Editing a nanobody against Aca2

The target is Aca2, an anti-CRISPR-associated protein from Gammaproteobacteria. The site is mostly helical, with hydrophobic side chains bordered by polar groups and charged loops.

Target sequence: MTHYELQALRKLLMLEVSEAAREIGDVSPRSWQYWESGRSPVPDDVANQIRNLTDMRYQLLELRTEQIEKAGKPIQLNFYRTLDDYEAVTGKRDVVSWRLTQAVAATLFAEGDVTLVEQGGLTLE

Starting nanobody sequence: DVQLVESGGGLVQPGGSLRLSCAASESLSGIILMAWYRQGPGEQRELVAVILGERLEIYADSVKGRFTISRDNAKNMVYLLMSNLRPEDTAVYYCNRGSKDPWGQGTQVTVSS

The predicted pose of the binder on its target:
Amino acid sequence: MTHYELQALRKLLMLEVSEAAREIGDVSPRSWQYWESGRSPVPDDVANQIRNLTDMRYQLLELRTEQIEKAGKPIQLNFYRTLDDYEAVTGKRDVVSWRLTQAVAATLFAEGDVTLVEQGGLTLE
Amino acid sequence: DVQLVESGGGLVQPGGSLRLSCAASESLSGIILMAWYRQGPGEQRELVAVILGERLEIYADSVKGRFTISRDNAKNMVYLLMSNLRPEDTAVYYCNRGSKDPWGQGTQVTVSS
């Protein structure tokens, strides 16, 4: 995995550098920035984990698309602007899950498949 | 890479229960995502259940309410508790960190009267 591929997947997952560093890398933000700048090689385990999360994003998109087709009408998805909002609804304080939820919802909205709401919409669970 | 070994499959009657186990060769504490997949005869592998971190569980609609994924980091184990089994759940079950990692041998679940 190249340094620009790592950065592209982090941004696709809507993760900030500090979030990816802590949750995926178990390193400081500075160490993660060395990987994204090409100053240090991307560790194989980090590359594998971010590929797996990116693939899960795609699988969740497929699952939600099936639910939309089954409903036969536009659905509303919760868009959690903050981790606190995500935790208040789901009972879970998990940055990667929160960001993955945002990434899926944003994609489905951009494709015109759903509308976004702050509360009362369908959750990824 | 983490090596994952599935076990706990078998023959069960409709309405029965099984618990599948996934033993990891390395510590799970640094692994964000664990998932169960299944492949029926002549079918493509499909996602069954996902655990993200320790707290978020996601299920395919076909198994929701019947299956429970869990992980035990102290034992390096991931589990799939299957309840109210149906003939349609007959498949080889695989655990993985995601569909891009190498697949293990899986464990056969057969639901038949």

Numbering runs sequentially along each chain, not by an antibody scheme. Initially, the binder's CDR1 loop lies against target Gln49 and Leu53, CDR2 reaches target Leu60 and Lys92, and CDR3 meets target Asn52 and Asp55. Every structure here, and every gain, loss or tie, is computed rather than measured. Each variant is made from the incumbent, the best design so far.

1. E57D/K100A changes binder Glu57, which grazes target Lys92 and Glu125, and binder Lys100, which rests on target Asp55. With these edits, the binder is predicted to bind about equally well. Its Ala100 meets target Asn48, Arg51 and Asn52, perhaps offsetting lost CDR1 contacts with target Gln49. The starting design remains the incumbent.

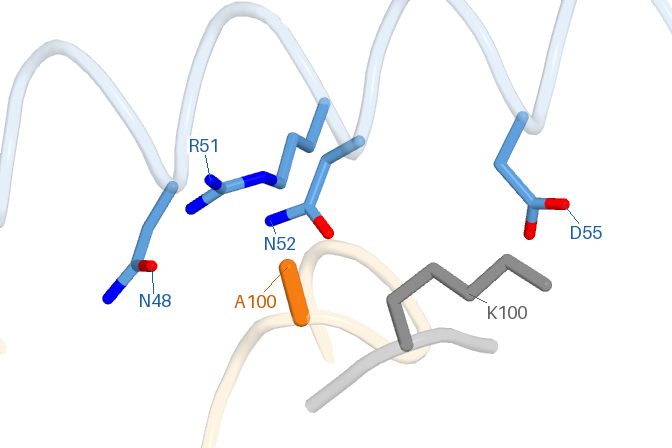
K100A is shown with the old side chain gray, the new one orange, and target Asn48, Arg51, Asn52 and Asp55 blue. In every panel, a dashed line is a polar contact in that particular model; a bond that most other predictions lack is treated as absent in the text.

2. L52V/L56N replaces binder Leu52, only loosely in contact, and binder Leu56, which lies against target Lys92 and Ser97. The pair seems to help predicted binding and becomes the incumbent. Binder Val52 packs against target Val96, while binder Asn56 hydrogen-bonds to target Tyr86, Lys92 and Ser97. Each plausibly suits its surroundings better, one hydrophobic and one polar, though neither can be credited alone.

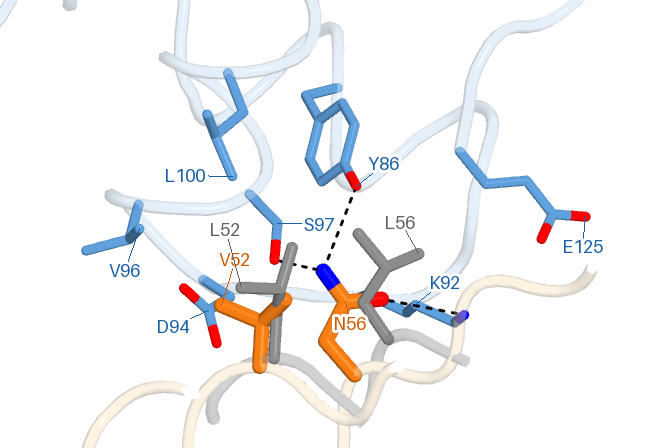
L56N and L52V are shown with target Tyr86, Lys92, Asp94, Val96 and Ser97.

3. G98T adds a side chain at binder Gly98, which skims target Asn52 and Asp55. The computed call on binding is neutral, and the edit is dropped. Threonine settles against both residues, but the extra contact apparently brings little net benefit.

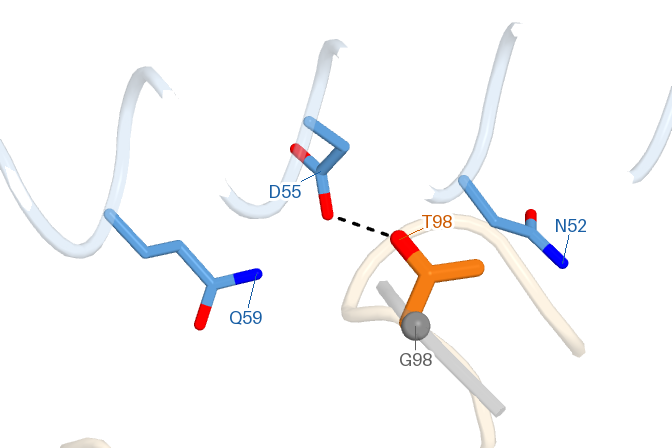
G98T is shown with target Asn52, Asp55 and Gln59.

4. G30R/R55T changes binder Gly30, whose backbone hydrogen-bonds to target Gln49, and binder Arg55, which has no lasting partner. The predicted consequence is strengthened binding, and both edits carry forward. Binder Arg30 adds a salt bridge to target Asp26, while binder Thr55 gains packing and a backbone hydrogen bond with target Lys92. Either edit could account for the gain.

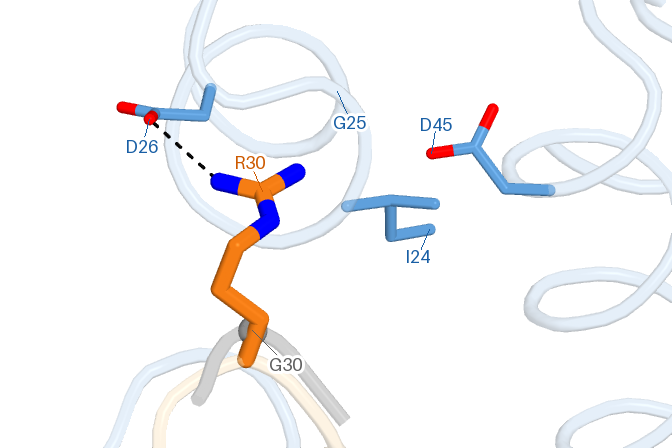
G30R is shown with target Ile24, Gly25, Asp26 and Asp45.

5. Y59N/R97Y alters binder Tyr59, in light contact with target Leu63, Gln67 and Glu125, and binder Arg97, which brushes target Asn52. If both edits are made, the binder is expected to bind worse, so the incumbent stays. Binder Tyr97 engages target Asn52, but binder Ser99 and Lys100 lose hold of target Asp55. The ring may displace CDR3, although the other edit could also contribute.

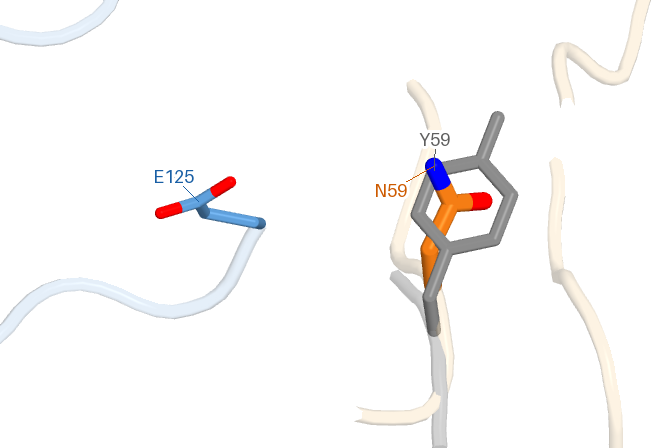
Y59N is shown with target Glu125.

6. G53N replaces binder Gly53, which scarcely reaches target Asp94. The edit appears to help modelled binding and joins the incumbent. Binder Asn53 now hydrogen-bonds to that aspartate, and binder Thr55 packs against it while losing its backbone bond to target Lys92. The likely benefit is an amide donor placed within reach of a carboxylate.

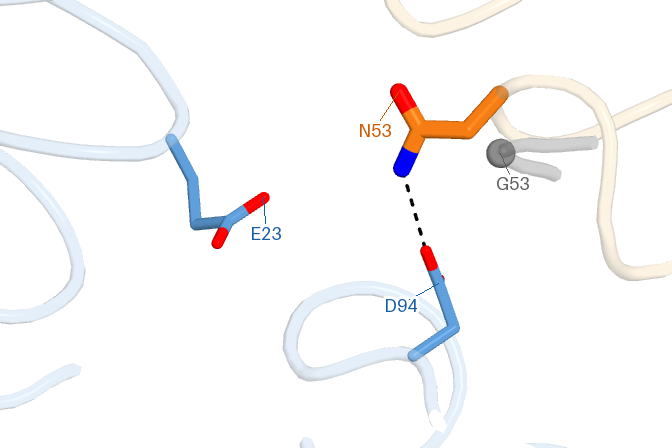
G53N is shown with target Glu23 and Asp94.

7. S99A removes the hydroxyl of binder Ser99, which hydrogen-bonds to target Asp55 through both side chain and backbone. The predicted effect is judged neutral, leaving the incumbent in place. Alanine keeps the backbone bond, suggesting that the hydroxyl is dispensable. The salt bridge from binder Arg30 to target Asp26 also disappears without evident cost.

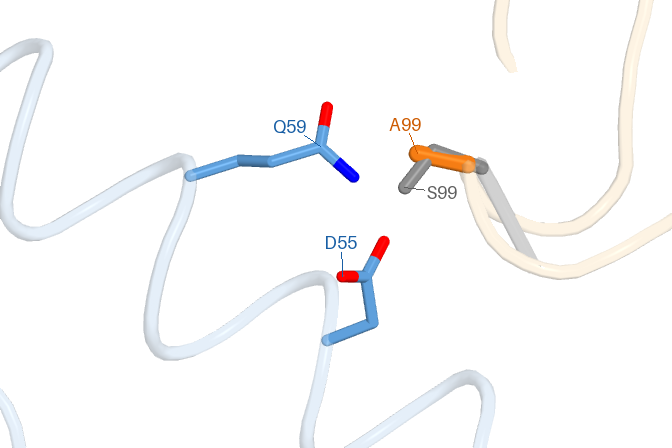
S99A is shown with target Asp55 and Gln59.

8. T55N/R97T changes binder Thr55, nestled against target Lys92 and Asp94, and binder Arg97, which grazes target Asn48 and Asn52. The computed consequence is preserved binding, and neither edit is kept. The new residues make backbone hydrogen bonds to target Lys92 and Asn52, respectively. Binder Asn56 trades its bonds to target Lys92 and Ser97 for bonding to target Asp94, so gains and losses may cancel.

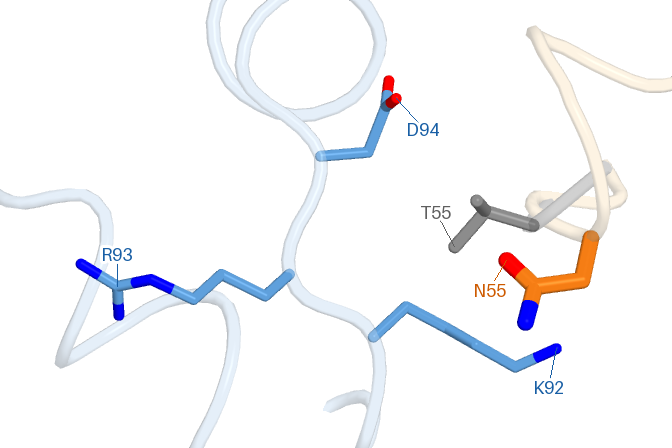
T55N is shown with target Lys92, Arg93 and Asp94.

9. R30L/N56D replaces binder Arg30, which in the incumbent bonds to target Gly25 and pairs with target Asp26 and Asp45, and binder Asn56, bonded to target Lys92 and Ser97. With this pair, the binder is predicted to bind far worse, and the incumbent stands. Binder Leu30 retains only the backbone bond to target Gln49. Binder Asp56 bonds to target Tyr86 and Ser97 but not Lys92. Its negative charge may be unwelcome near target Asp94 and Glu125, though the two edits are not separated.

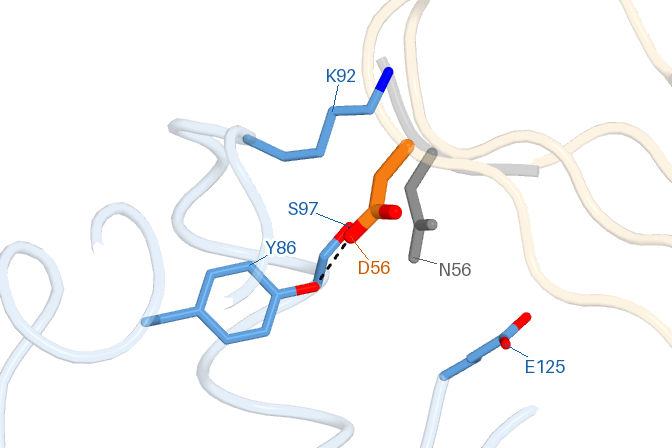
N56D is shown with target Tyr86, Lys92, Ser97 and Glu125.

10. S99T adds a methyl group to binder Ser99, a hydrogen-bond partner of target Asp55. It seems not to matter for predicted binding and is not adopted. Threonine preserves the bonding and adds packing against the aspartate. As with alanine, keeping the backbone bond may be enough.

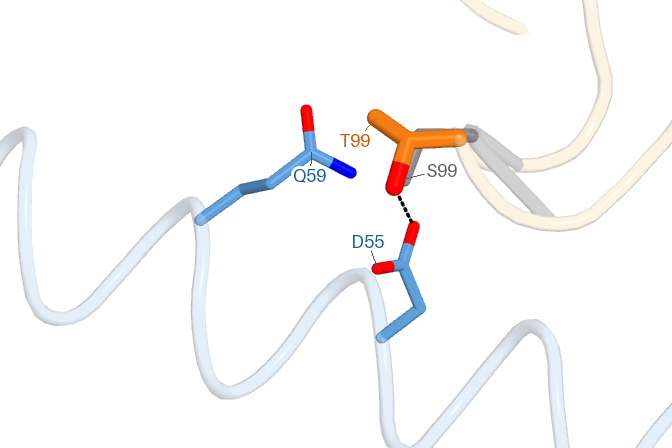
S99T is shown with target Asp55 and Gln59.

11. G98I puts a branched hydrophobic side chain at binder Gly98, just in reach of target Asn52 and Asp55. The computed verdict is unfavorable, so glycine stays. Isoleucine contacts target Asp55 and Met56, but binder Leu47 leaves that methionine and binder Ser99 loses its backbone bond to the aspartate. Since threonine is tolerated here, the larger group probably crowds its neighbors.

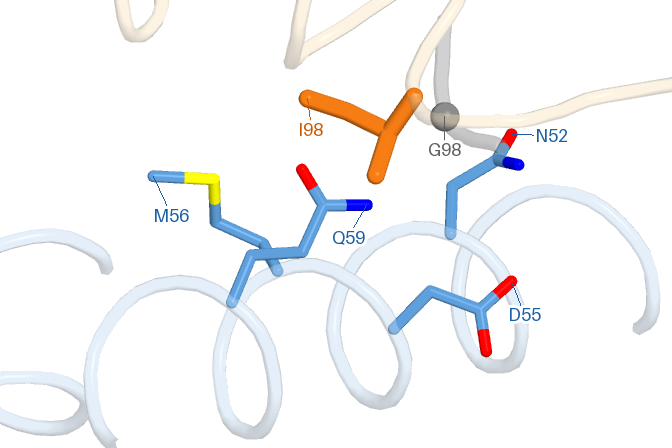
G98I is shown with target Asn52, Asp55, Met56 and Gln59.

12. R30Q/D101G changes binder Arg30, salt-bridged to target Asp26 and Asp45, and binder Asp101, hydrogen-bonded to target Asn52. The expected result is preserved binding, with no change of incumbent. Binder Gln30 keeps just the backbone bond to target Gln49, and binder Gly101 makes no persistent contact. The lost interactions may be worth little because water competes for these polar groups.

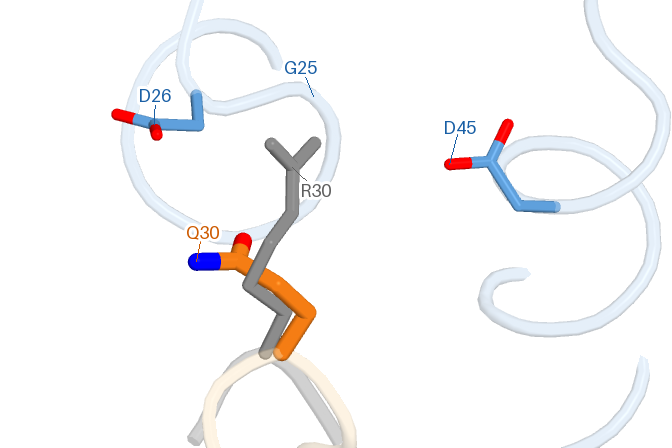
R30Q is shown with target Gly25, Asp26 and Asp45.

13. N56H/R97Y replaces binder Asn56, bonded to target Lys92 and Ser97, and binder Arg97, which skims target Asn48 and Asn52. If these edits are made, modelled binding is worse, so both are discarded. Binder His56 bonds to target Tyr86 instead of the former partners. Binder Tyr97 makes a backbone bond to target Asn52, and binder Lys100 again leaves target Asp55. Either ring could be responsible.

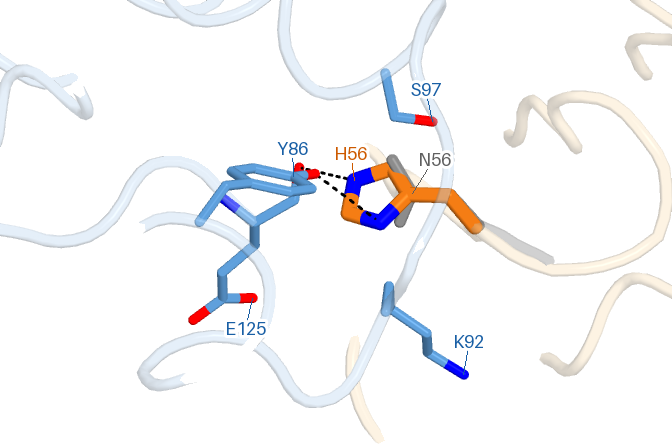
N56H is shown with target Tyr86, Lys92, Ser97 and Glu125.

14. R30E reverses the charge of binder Arg30, the partner of target Gly25, Asp26 and Asp45. The reversal seems to make little difference to predicted binding, and arginine stays. Only the backbone bond to target Gln49 survives. This single edit suggests that the salt bridges are dispensable, and points indirectly to N56D as the main problem in variant 9.

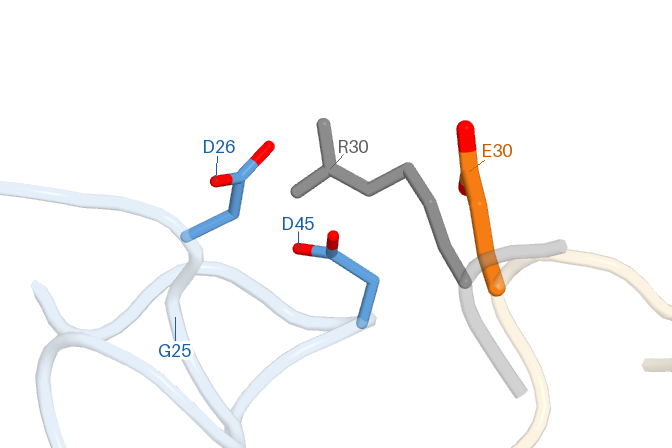
R30E is shown with target Gly25, Asp26 and Asp45.

15. L33S/I58L changes binder Leu33, seated on target Leu53 and Met56, and binder Ile58, which lies against target Leu60 and Glu125. The predicted consequence is greatly weakened binding, and the incumbent holds. Binder Leu58 keeps the same partners, whereas binder Ser33 hardly reaches the target and binder Leu47 loses target Met56. Uncovering this hydrophobic patch is the likelier cause, although L33S is not tested alone.

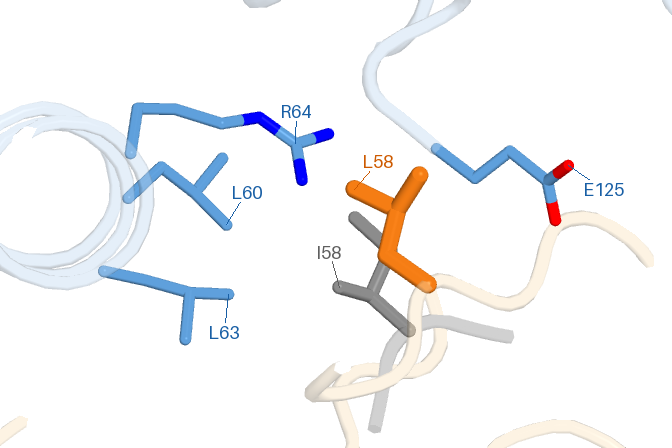
I58L is shown with target Leu60, Leu63, Arg64 and Glu125.

16. N53S shortens binder Asn53, which hydrogen-bonds to target Asp94. The modelled effect on binding is unfavorable, so asparagine remains. Serine still bonds to the aspartate, but binder Thr55 no longer packs there and binder Asn56 loses target Lys92. Asparagine may therefore help by holding CDR2 at a spacing that suits its neighbors.

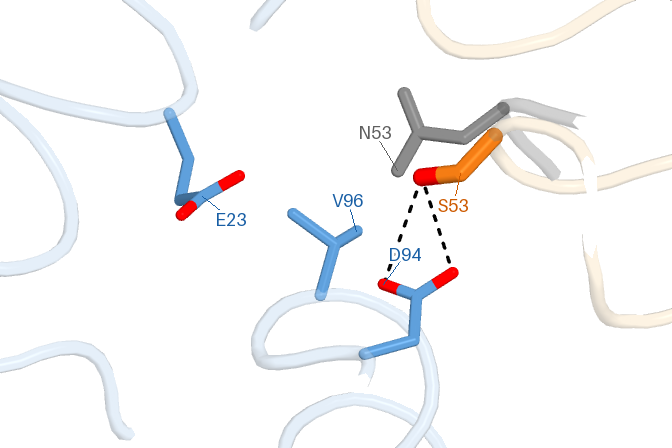
N53S is shown with target Glu23, Asp94 and Val96.

17. Y59K/S99G alters binder Tyr59, which brushes target Leu63, and binder Ser99, bonded to target Asp55. With both edits, the binder is expected to bind worse, and neither is kept. Its Lys59 remains peripheral, while its Gly99 loses even the backbone bond that alanine and threonine retain. Glycine may loosen CDR3, but both variants that replace binder Tyr59 fare worse, so the cause is unresolved.

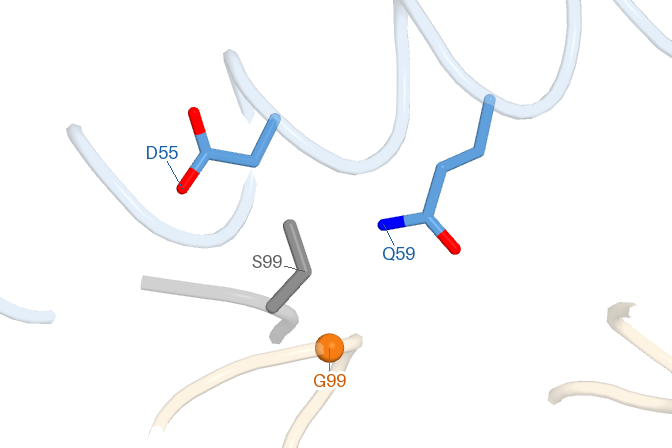
S99G is shown with target Asp55 and Gln59.

18. I32T replaces binder Ile32, which sits among target Ile24, Gln49, Leu53 and Val96. The edit seems to hurt computed binding and is set aside. Threonine gains a hydrogen bond to the backbone of target Glu23 but packs only against target Val96. The new bond apparently cannot repay the lost hydrophobic contact.

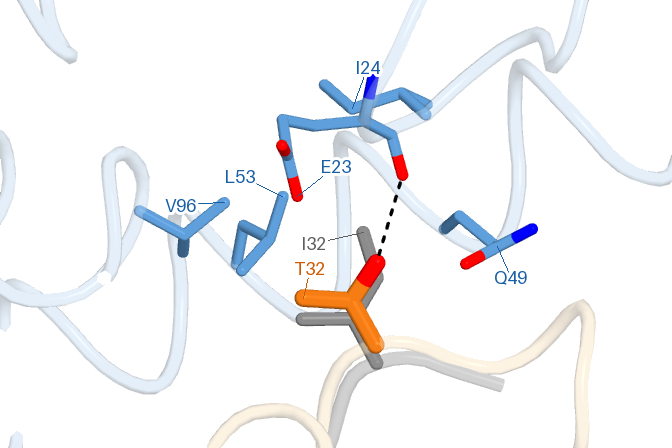
I32T is shown with target Glu23, Ile24, Gln49, Leu53 and Val96.

19. V52T swaps a methyl for a hydroxyl on binder Val52, which rests against target Val96. The predicted call is strongly unfavorable, and valine stays. Threonine hydrogen-bonds to target Asp94 instead, and binder Asn56 loses its bond to target Lys92. Because valine and threonine have nearly the same shape, polarity is the likely cause.

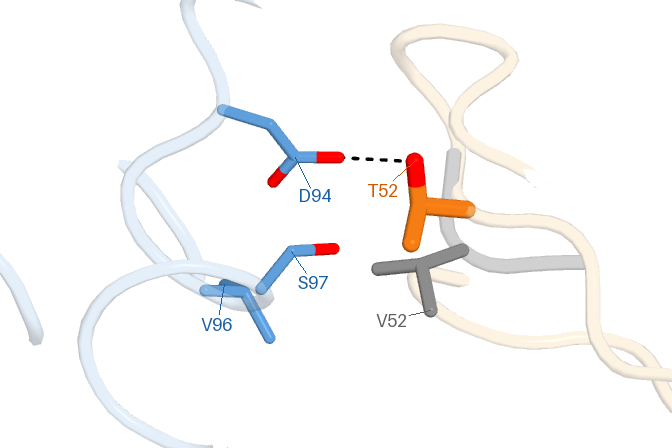
V52T is shown with target Asp94, Val96 and Ser97.

The best design overall is variant 6, which carries G30R/L52V/G53N/R55T/L56N. It is predicted to bind far better than the start, and its interface is modelled with confidence.

Final sequence: DVQLVESGGGLVQPGGSLRLSCAASESLSRIILMAWYRQGPGEQRELVAVIVNETNEIYADSVKGRFTISRDNAKNMVYLLMSNLRPEDTAVYYCNRGSKDPWGQGTQVTVSS

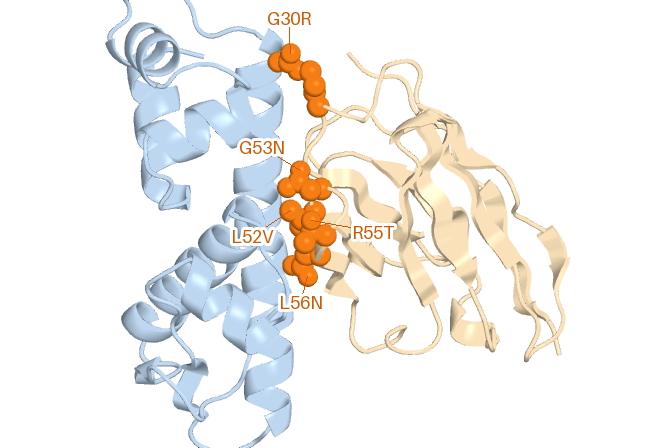
The final complex is shown with the target pale blue, the binder pale orange, and side chains that differ from the start as orange spheres.

The predictions favor a binder that covers the target's hydrophobic surface with aliphatic side chains. Binder Ile32, Leu33 and Val52 together meet target Ile24, Leu53, Met56 and Val96, and every variant placing a polar residue at these positions fares worse, even when it gains a hydrogen bond. Binder Leu47, Val50 and Ile58 extend the packing, while binder Tyr37 and Asp61, both untested, bond to target Gln59 and Gln67.

Around target Lys92, Asp94 and Ser97, the predictions favor neutral amides at binder positions 53 and 56. Serine is a poorer choice at 53, and aspartate and histidine look unpromising at 56, though each is seen only alongside another edit.

In the binder's CDR3, they favor a small residue at 98 and a backbone bond from 99 to target Asp55, which serine, alanine and threonine all allow. Binder position 30 tolerates positive, neutral or negative polar side chains. The changes to avoid in CDR3 are isoleucine at 98 and, less certainly, tyrosine at 97 and glycine at 99.